Fitting a nanobody to a cupin surface of strands and loops

Small side chains, prolines and exposed backbone make an awkward binding site. There are few long side chains to grip, so a binder has to cover modest nonpolar patches closely while accommodating the polar groups between them. That is the problem posed here by a quercetin dioxygenase-like cupin family protein from Schumannella, whose sequence as shown may be one domain of the full protein.

The target sequence: MSIFDLIAAAPDPARADLFVTPELILRSRGFEPGGSLRKHVHSHLDEVFIGLLGETTVYAGDAVIRLGVGETHVVPRGIPHEIRNESDAPSRLAIVKSPGDDDDTEWL

The starting binder, a nanobody (VHH) of 115 residues: QVQLVESGGGLVQAGGSLRLSCAASGFTVSSYPMYWYRQAPGKEREWVAAIYSKDGSTEYADSVKGRFTISRDNAKNTVYLQMNSLKPEDTAVYYCFVFVNRPYWGQGTQVTVSA

Predicted starting complex, target first:
């Protein structure tokens, strides 16, 4: 079963929760062209972004981190970041959070 | 074996400067983002600064912007934190951190800023 089969079967494919435990969240988010997830920080979890489709950009201070298919970026706890699809095509990330604390988000 | 060894901490008066070093072994510092965290007495460990692997771009916590500078020396496999205009609230144990295949922390170096 592919990750794309799991996304398609989720109640909300645009923000698909694929695996959720106290130890780990595996989620996928799709982004329309120009779509974004505004600047935020997680105080007590680490986060991994994995490119699934198109190109998604992570902004962190002066850093511009472009993630194409199969490319990854780790955001350790406490580090503010913003995510944006600056391309003209749809994009998608897989997102791993560890530990799996969905309440550990501060919007900035 | 990944190891991080911090040095350069000490006692300094407010307004002073210190330079911390993080000597790395078991990986190449230019290949991974490198980070400084700190933990003040009675508080949780908090992020301070990042230097990113590809372009050497940087990011700073708001509380240290304009005062602290993260840098690296690839020939020495070492990351630095230059801390200027130090304040008593900068008093903490400072930790170097990297995520290679898992999180690795140094043992920390104490910075104490007296009024």

All structures and outcomes here are computed, with effects on binding judged from predicted complexes and not measured. Residues are numbered sequentially along each chain, not by an antibody scheme.

The site includes target D46, A60, A63, I65, H73 and V74 in strands, and H44, G61, D62, P76 through I79, and P80 in loops. The binder meets it with all three complementarity-determining regions (CDRs) and part of its framework. In the framework, Y37 hydrogen bonds to the backbone of target R77, E44 hydrogen bonds to target H44, and W47 lies against target G78, I79 and P80.

Each step makes one mutation in the binder and compares it with the baseline, meaning the best design so far.

Step 1. Does S57K, in CDR2, improve or worsen binding to the target?

Result: It is predicted to worsen it greatly. Binder S57 rests against target D62 and A63, and a lysine might seem a natural partner for the aspartate. Yet the variant has no reliable modelled pose. A long side chain may simply not fit where serine sits, and the baseline keeps S57.

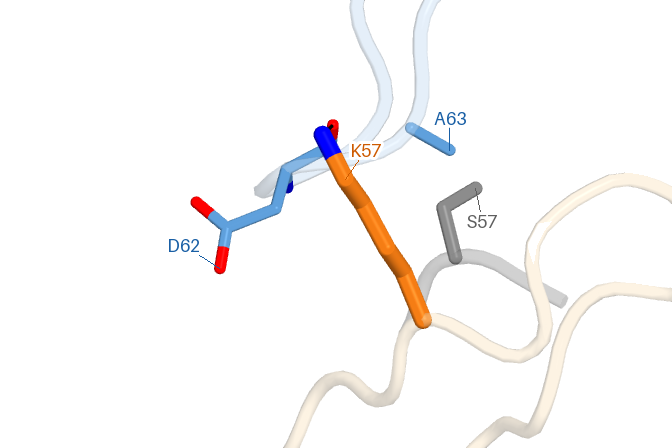
S57K beside target D62 and A63, with the old side chain in gray, the new one in orange and the target's residues in blue. These views use one predicted model apiece and draw its polar contacts as dashes; only those that persist from model to model count as bonds in the text.

Step 2. What does S57R do to target engagement?

Result: Engagement is probably much weaker. Arginine offers target D62 a broader charged group than lysine does, with more ways to hydrogen bond, but again no convincing complex emerges. An acidic neighbor is evidently not enough reason to add a positive charge, and the serine stays.

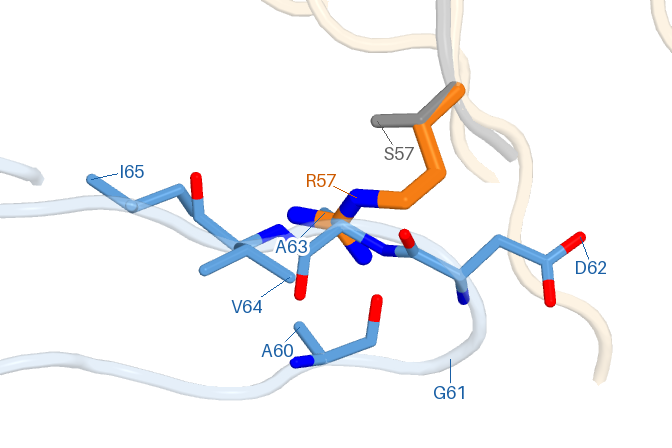
S57R laid onto the baseline pose, with the target stretch from A60 to I65.

Step 3. Does S57H reduce the binder's affinity for the target?

Result: Yes, predicted affinity falls sharply. Histidine is shorter and usually neutral, yet this variant cannot be placed with confidence either. What it shares with lysine and arginine is being much larger than serine, which points to limited room beside target D62 and A63. The mutation is dropped.

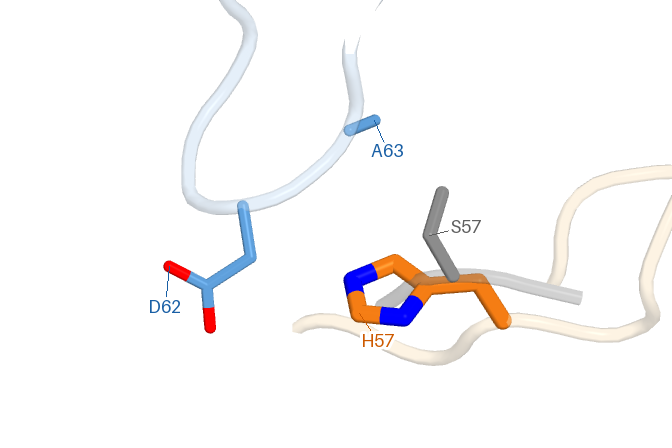
S57H with target D62 and A63.

Step 4. Is the F99L variant, changed in CDR3, a stronger binder than the baseline?

Result: No, it is predicted to be far weaker. Binder F99 lies against target V74. Leucine preserves the hydrophobic character but gives up the flat ring and some reach, and the binding pose becomes uncertain. Being nonpolar seems insufficient here, so F99 remains.

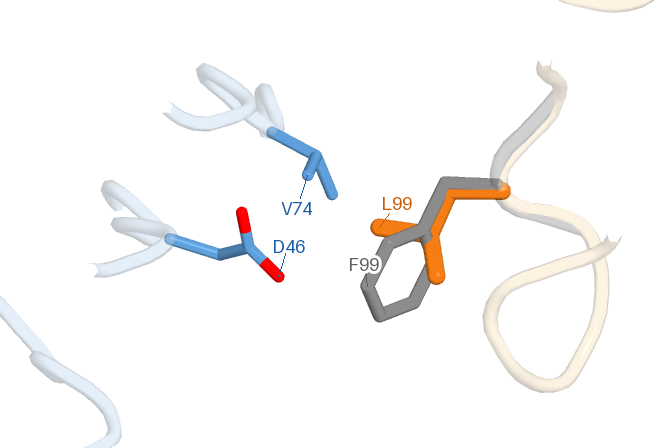
F99L overlaid on the baseline pose, next to target D46 and V74.

Step 5. Can E59Y, in CDR2, be regarded as beneficial for engagement?

Result: No, it is strongly detrimental in the model. Binder E59 sits against target A60 and G61 and hydrogen bonds to the G61 backbone. Tyrosine loses those interactions and settles against target D62 and A63, while binder S57 loses touch with A63.

There are gains elsewhere: binder Y52 reaches target I65 and hydrogen bonds to H73, and binder K65 forms a salt bridge with target D62. They do not make up the difference. The likely lesson is that glutamate's hold on the loop backbone matters more than these new contacts, and the baseline retains it.

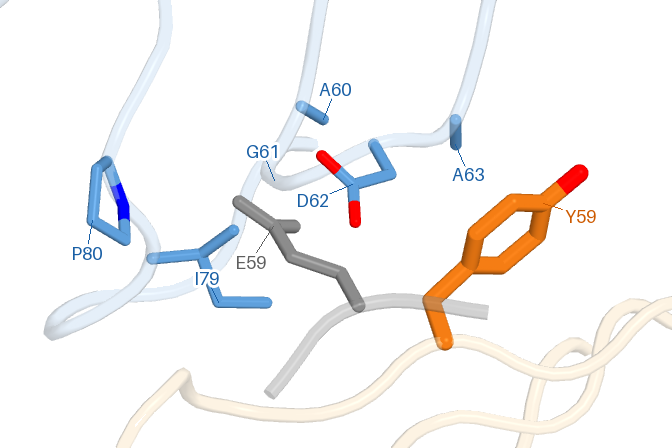
E59Y among target residues A60 to A63, I79 and P80.

Step 6. Does F97L, in CDR3, help or hurt binding?

Result: It helps, according to the prediction. Leucine contacts target P76 just as phenylalanine does, and the nearby binder F99 now reaches P76 too. One reading is that trimming the bulk at 97 lets the ring at 99 settle against the proline. The benefit of a mutation can show up in a neighbor's contacts. F97L joins the baseline.

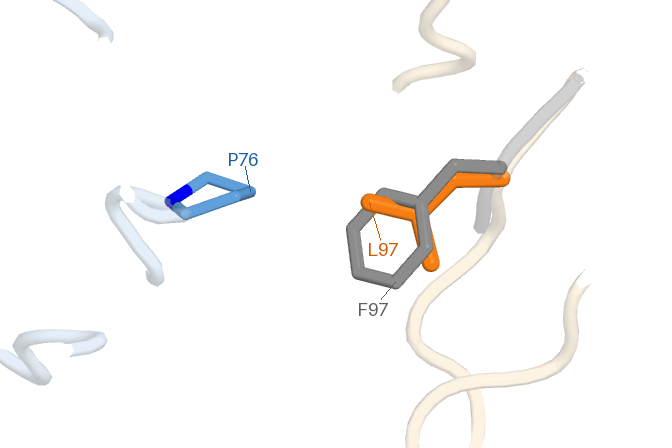
F97L beside target P76.

Step 7. What is the likely consequence of F99S for engagement?

Result: Much weaker engagement is expected. In the new baseline, binder F99 spans target D46, V74 and P76. Serine has a hydroxyl that could in principle suit the aspartate, but it is probably too short to cover this patch. No dependable pose is found, and F99 is kept.

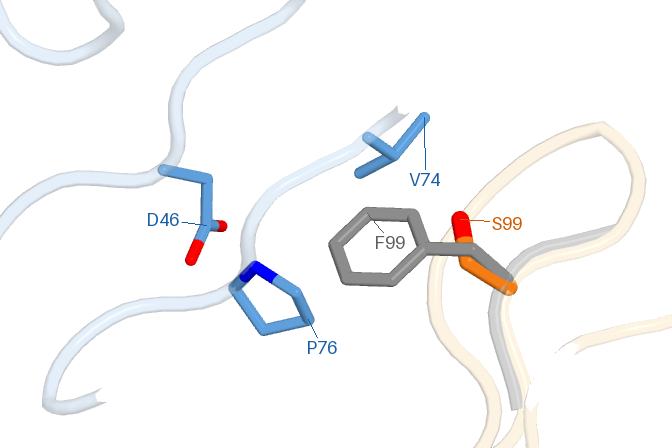
F99S laid onto the baseline pose, with target D46, V74 and P76.

Step 8. Does T58I, in CDR2, lower affinity?

Result: No, predicted affinity stays about the same. Binder T58 forms a backbone-to-backbone hydrogen bond with target D62, and I58 forms the same bond. Since that interaction uses no side-chain atoms, it makes sense that another beta-branched residue can stand in. With no clear gain, the baseline stays with threonine.

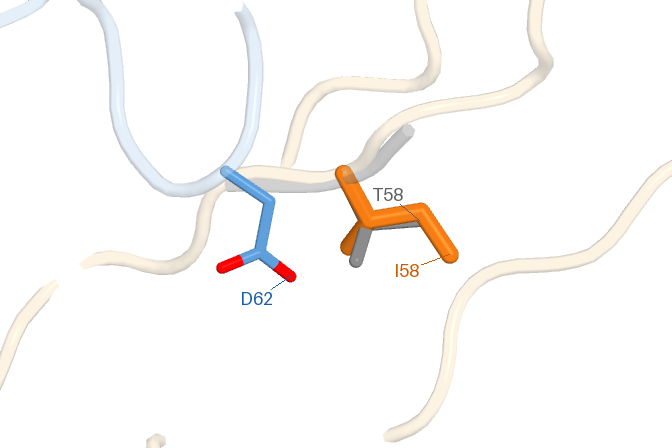
T58I with target D62.

Step 9. Does the Y52L variant, changed in CDR2, bind more strongly than the baseline?

Result: No, its modelled binding is far weaker. Binder Y52 covers target A60, A63 and H73. A broad ring suits such a surface, since it can lie over the alanine methyl groups and still reach the histidine. Leucine probably cannot cover the same span, and the variant lacks a credible pose. Y52 stays.

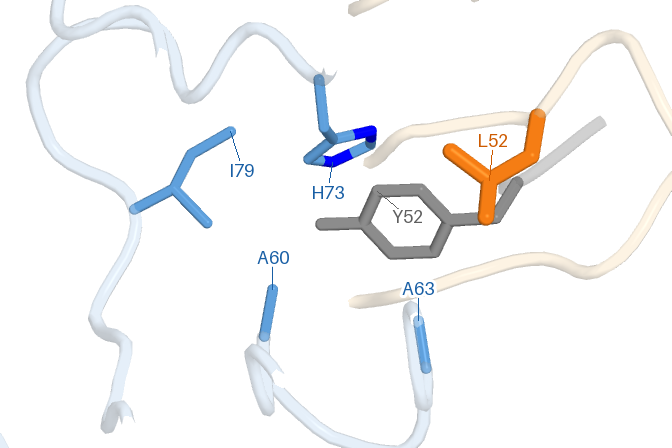
Y52L near target A60, A63, H73 and I79.

Step 10. Is L97I beneficial for engaging the target?

Result: No, it is predicted to be highly detrimental. Binder L97 rests on target P76, and replacing it with its isomer leaves no trustworthy complex. Isoleucine branches at the beta carbon, closer to the backbone than either leucine or phenylalanine. That may disturb the fit around the proline or the shape of CDR3, though the contacts cannot tell us which. L97 is retained.

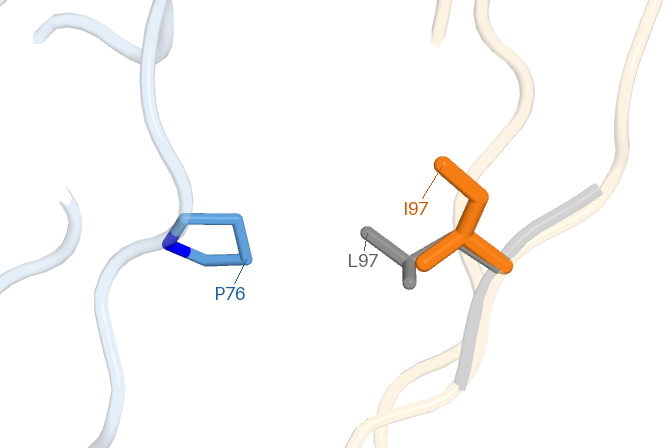
L97I overlaid on the baseline pose, beside target P76.

Step 11. Is binding better or worse with F99V?

Result: It is computed to be much worse. Valine is nonpolar but short, with little prospect of spanning target D46, V74 and P76 as the phenylalanine does. As with leucine and serine, the model cannot settle on a pose. The common loss is the aromatic ring, which the baseline keeps.

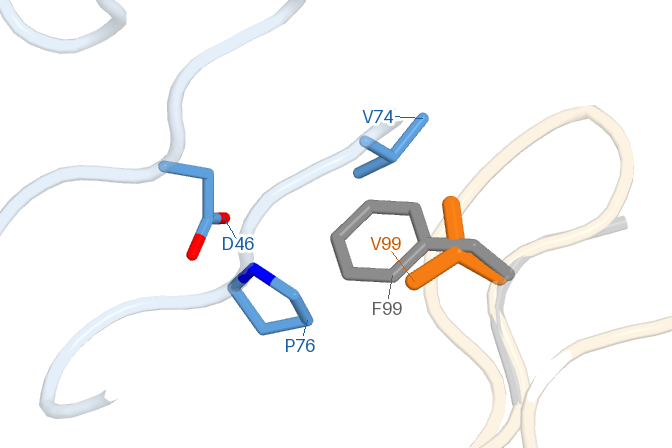
F99V laid onto the baseline pose, near target D46, V74 and P76.

Step 12. How should Y52R affect target engagement?

Result: It probably weakens engagement severely. Arginine has the length that leucine lacks, but it brings a flexible, charged side chain to the patch formed by target A60, A63 and H73. No reliable pose results. Together, the substitutions suggest that tyrosine's broad, uncharged face is what suits this spot, and it remains in place.

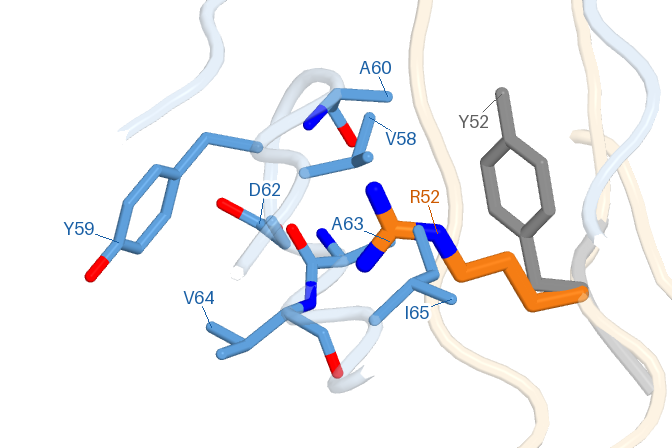
Y52R overlaid on the baseline pose, with target V58 to A60 and D62 to I65.

Step 13. Does Y35L, at the end of CDR1, cost the binder affinity?

Result: Yes, a great deal in the prediction. Binder Y35 nestles against target P76 and I79. Leucine is chemically reasonable for these nonpolar partners, but the variant has no well-defined placement on the target. Tyrosine may supply a reach or shape that leucine cannot, so Y35 is kept.

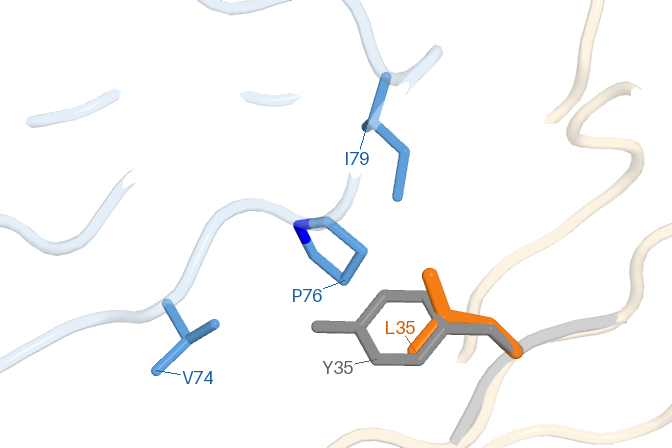
Y35L laid onto the baseline pose, with target V74, P76 and I79.

Step 14. Is the F99Y variant a stronger binder than the baseline?

Result: Yes, it is predicted to be stronger. Tyrosine keeps the phenylalanine's contacts with target D46, V74 and P76 and adds a hydrogen bond to D46. The ring appears to serve the valine and proline as before, while the added hydroxyl offers a partner for the acidic residue. F99Y is carried forward alongside F97L.

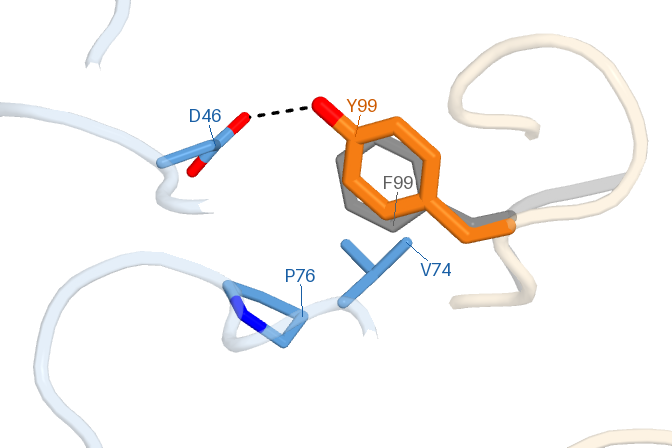
F99Y with target D46, V74 and P76.

Step 15. Can Y35F be counted as beneficial for engagement?

Result: No, the model finds it very detrimental. Phenylalanine retains the ring that lies against target P76 and I79, yet the pose is no longer dependable. The contacts do not explain this, because binder Y35 shows no hydrogen bond to the target. Its hydroxyl, missing from both leucine and phenylalanine, may help the fit or support the binder's own structure. The tyrosine stays.

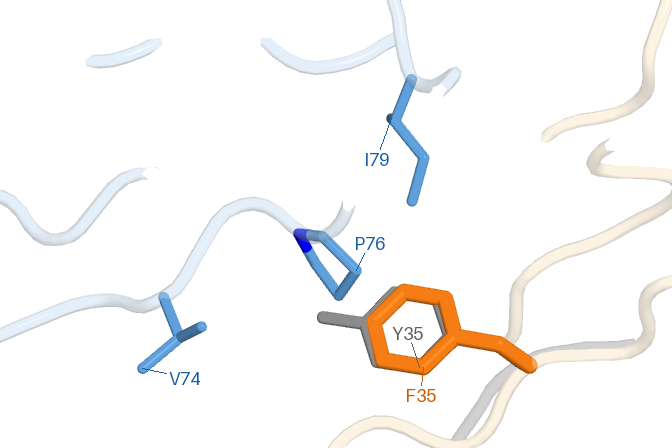
Y35F beside target V74, P76 and I79.

Step 16. Does E59L improve or worsen binding?

Result: It worsens predicted binding, though less drastically than E59Y does against its own baseline. Leucine still touches target A60 but loses G61, including the backbone hydrogen bond. Binder S57 also loses contact with target D62, and the backbone bond between binder T58 and D62 disappears. This suggests that glutamate helps hold the neighboring stretch of CDR2 against the target loop. E59 is retained.

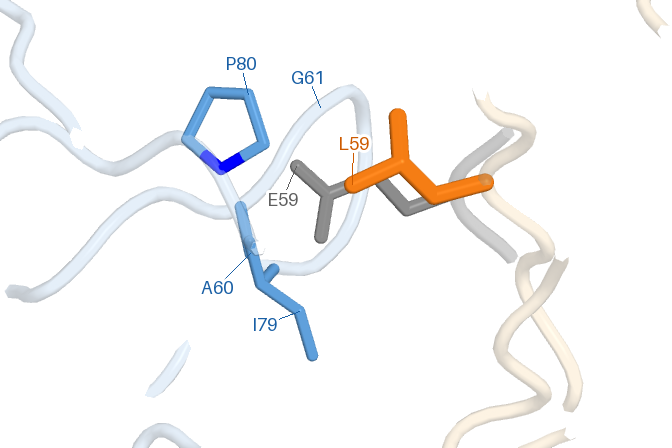
E59L near target A60, G61, I79 and P80.

Step 17. What should we expect from S57A?

Result: Probably no real change in engagement. Alanine rests against target D62 and A63 just as serine does. The hydroxyl therefore seems dispensable, which supports small size as the main requirement at 57. The mutation brings no clear advantage and is not adopted.

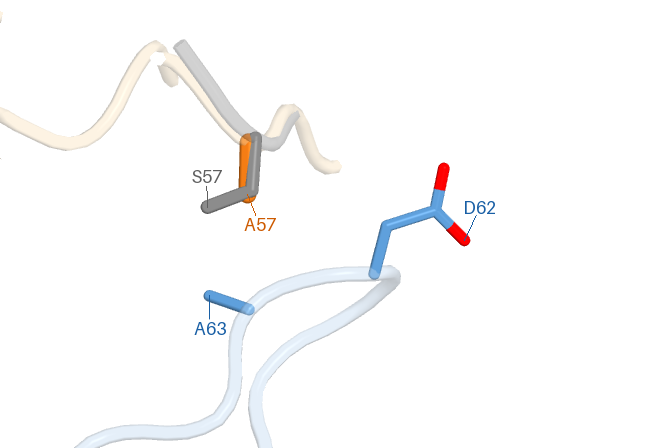
S57A with target D62 and A63.

The best design overall combines F97L and F99Y, both in CDR3. It is predicted to bind better than the starting nanobody, and its interface is modelled with confidence.

Its sequence: QVQLVESGGGLVQAGGSLRLSCAASGFTVSSYPMYWYRQAPGKEREWVAAIYSKDGSTEYADSVKGRFTISRDNAKNTVYLQMNSLKPEDTAVYYCLVYVNRPYWGQGTQVTVSA

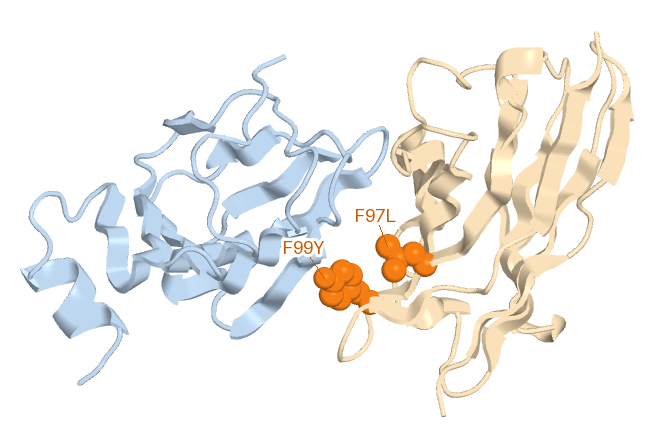
The whole final complex, with the target in pale blue, the binder in pale orange and the side chains that differ from the start as orange spheres.

So what does this target want from a binder? Around target P76, the predictions favor close and specific packing. Binder 99 calls for an aromatic ring across target V74 and P76, preferably a tyrosine that also hydrogen bonds to D46, and smaller nonaromatic residues fare badly. At binder 97, leucine is preferred to phenylalanine, and isoleucine is best avoided. Binder 35 favors tyrosine against target P76 and I79, with even phenylalanine a poor substitute.

Along target A60 to A63, the predictions favor tyrosine at binder 52 over leucine or arginine, and glutamate at 59 to hold the G61 backbone. Binder 57 should stay small, as serine or alanine, despite the temptation to aim a large basic residue at target D62. Binder 58 contributes through its backbone and accepts threonine or isoleucine. Framework residues Y37, E44 and W47 complete the modelled interface, but their preferences are untested. Across the site, the predictions favor keeping the tyrosines and backbone hydrogen bonds, and adding a polar group where it can meet a partner without sacrificing the fit.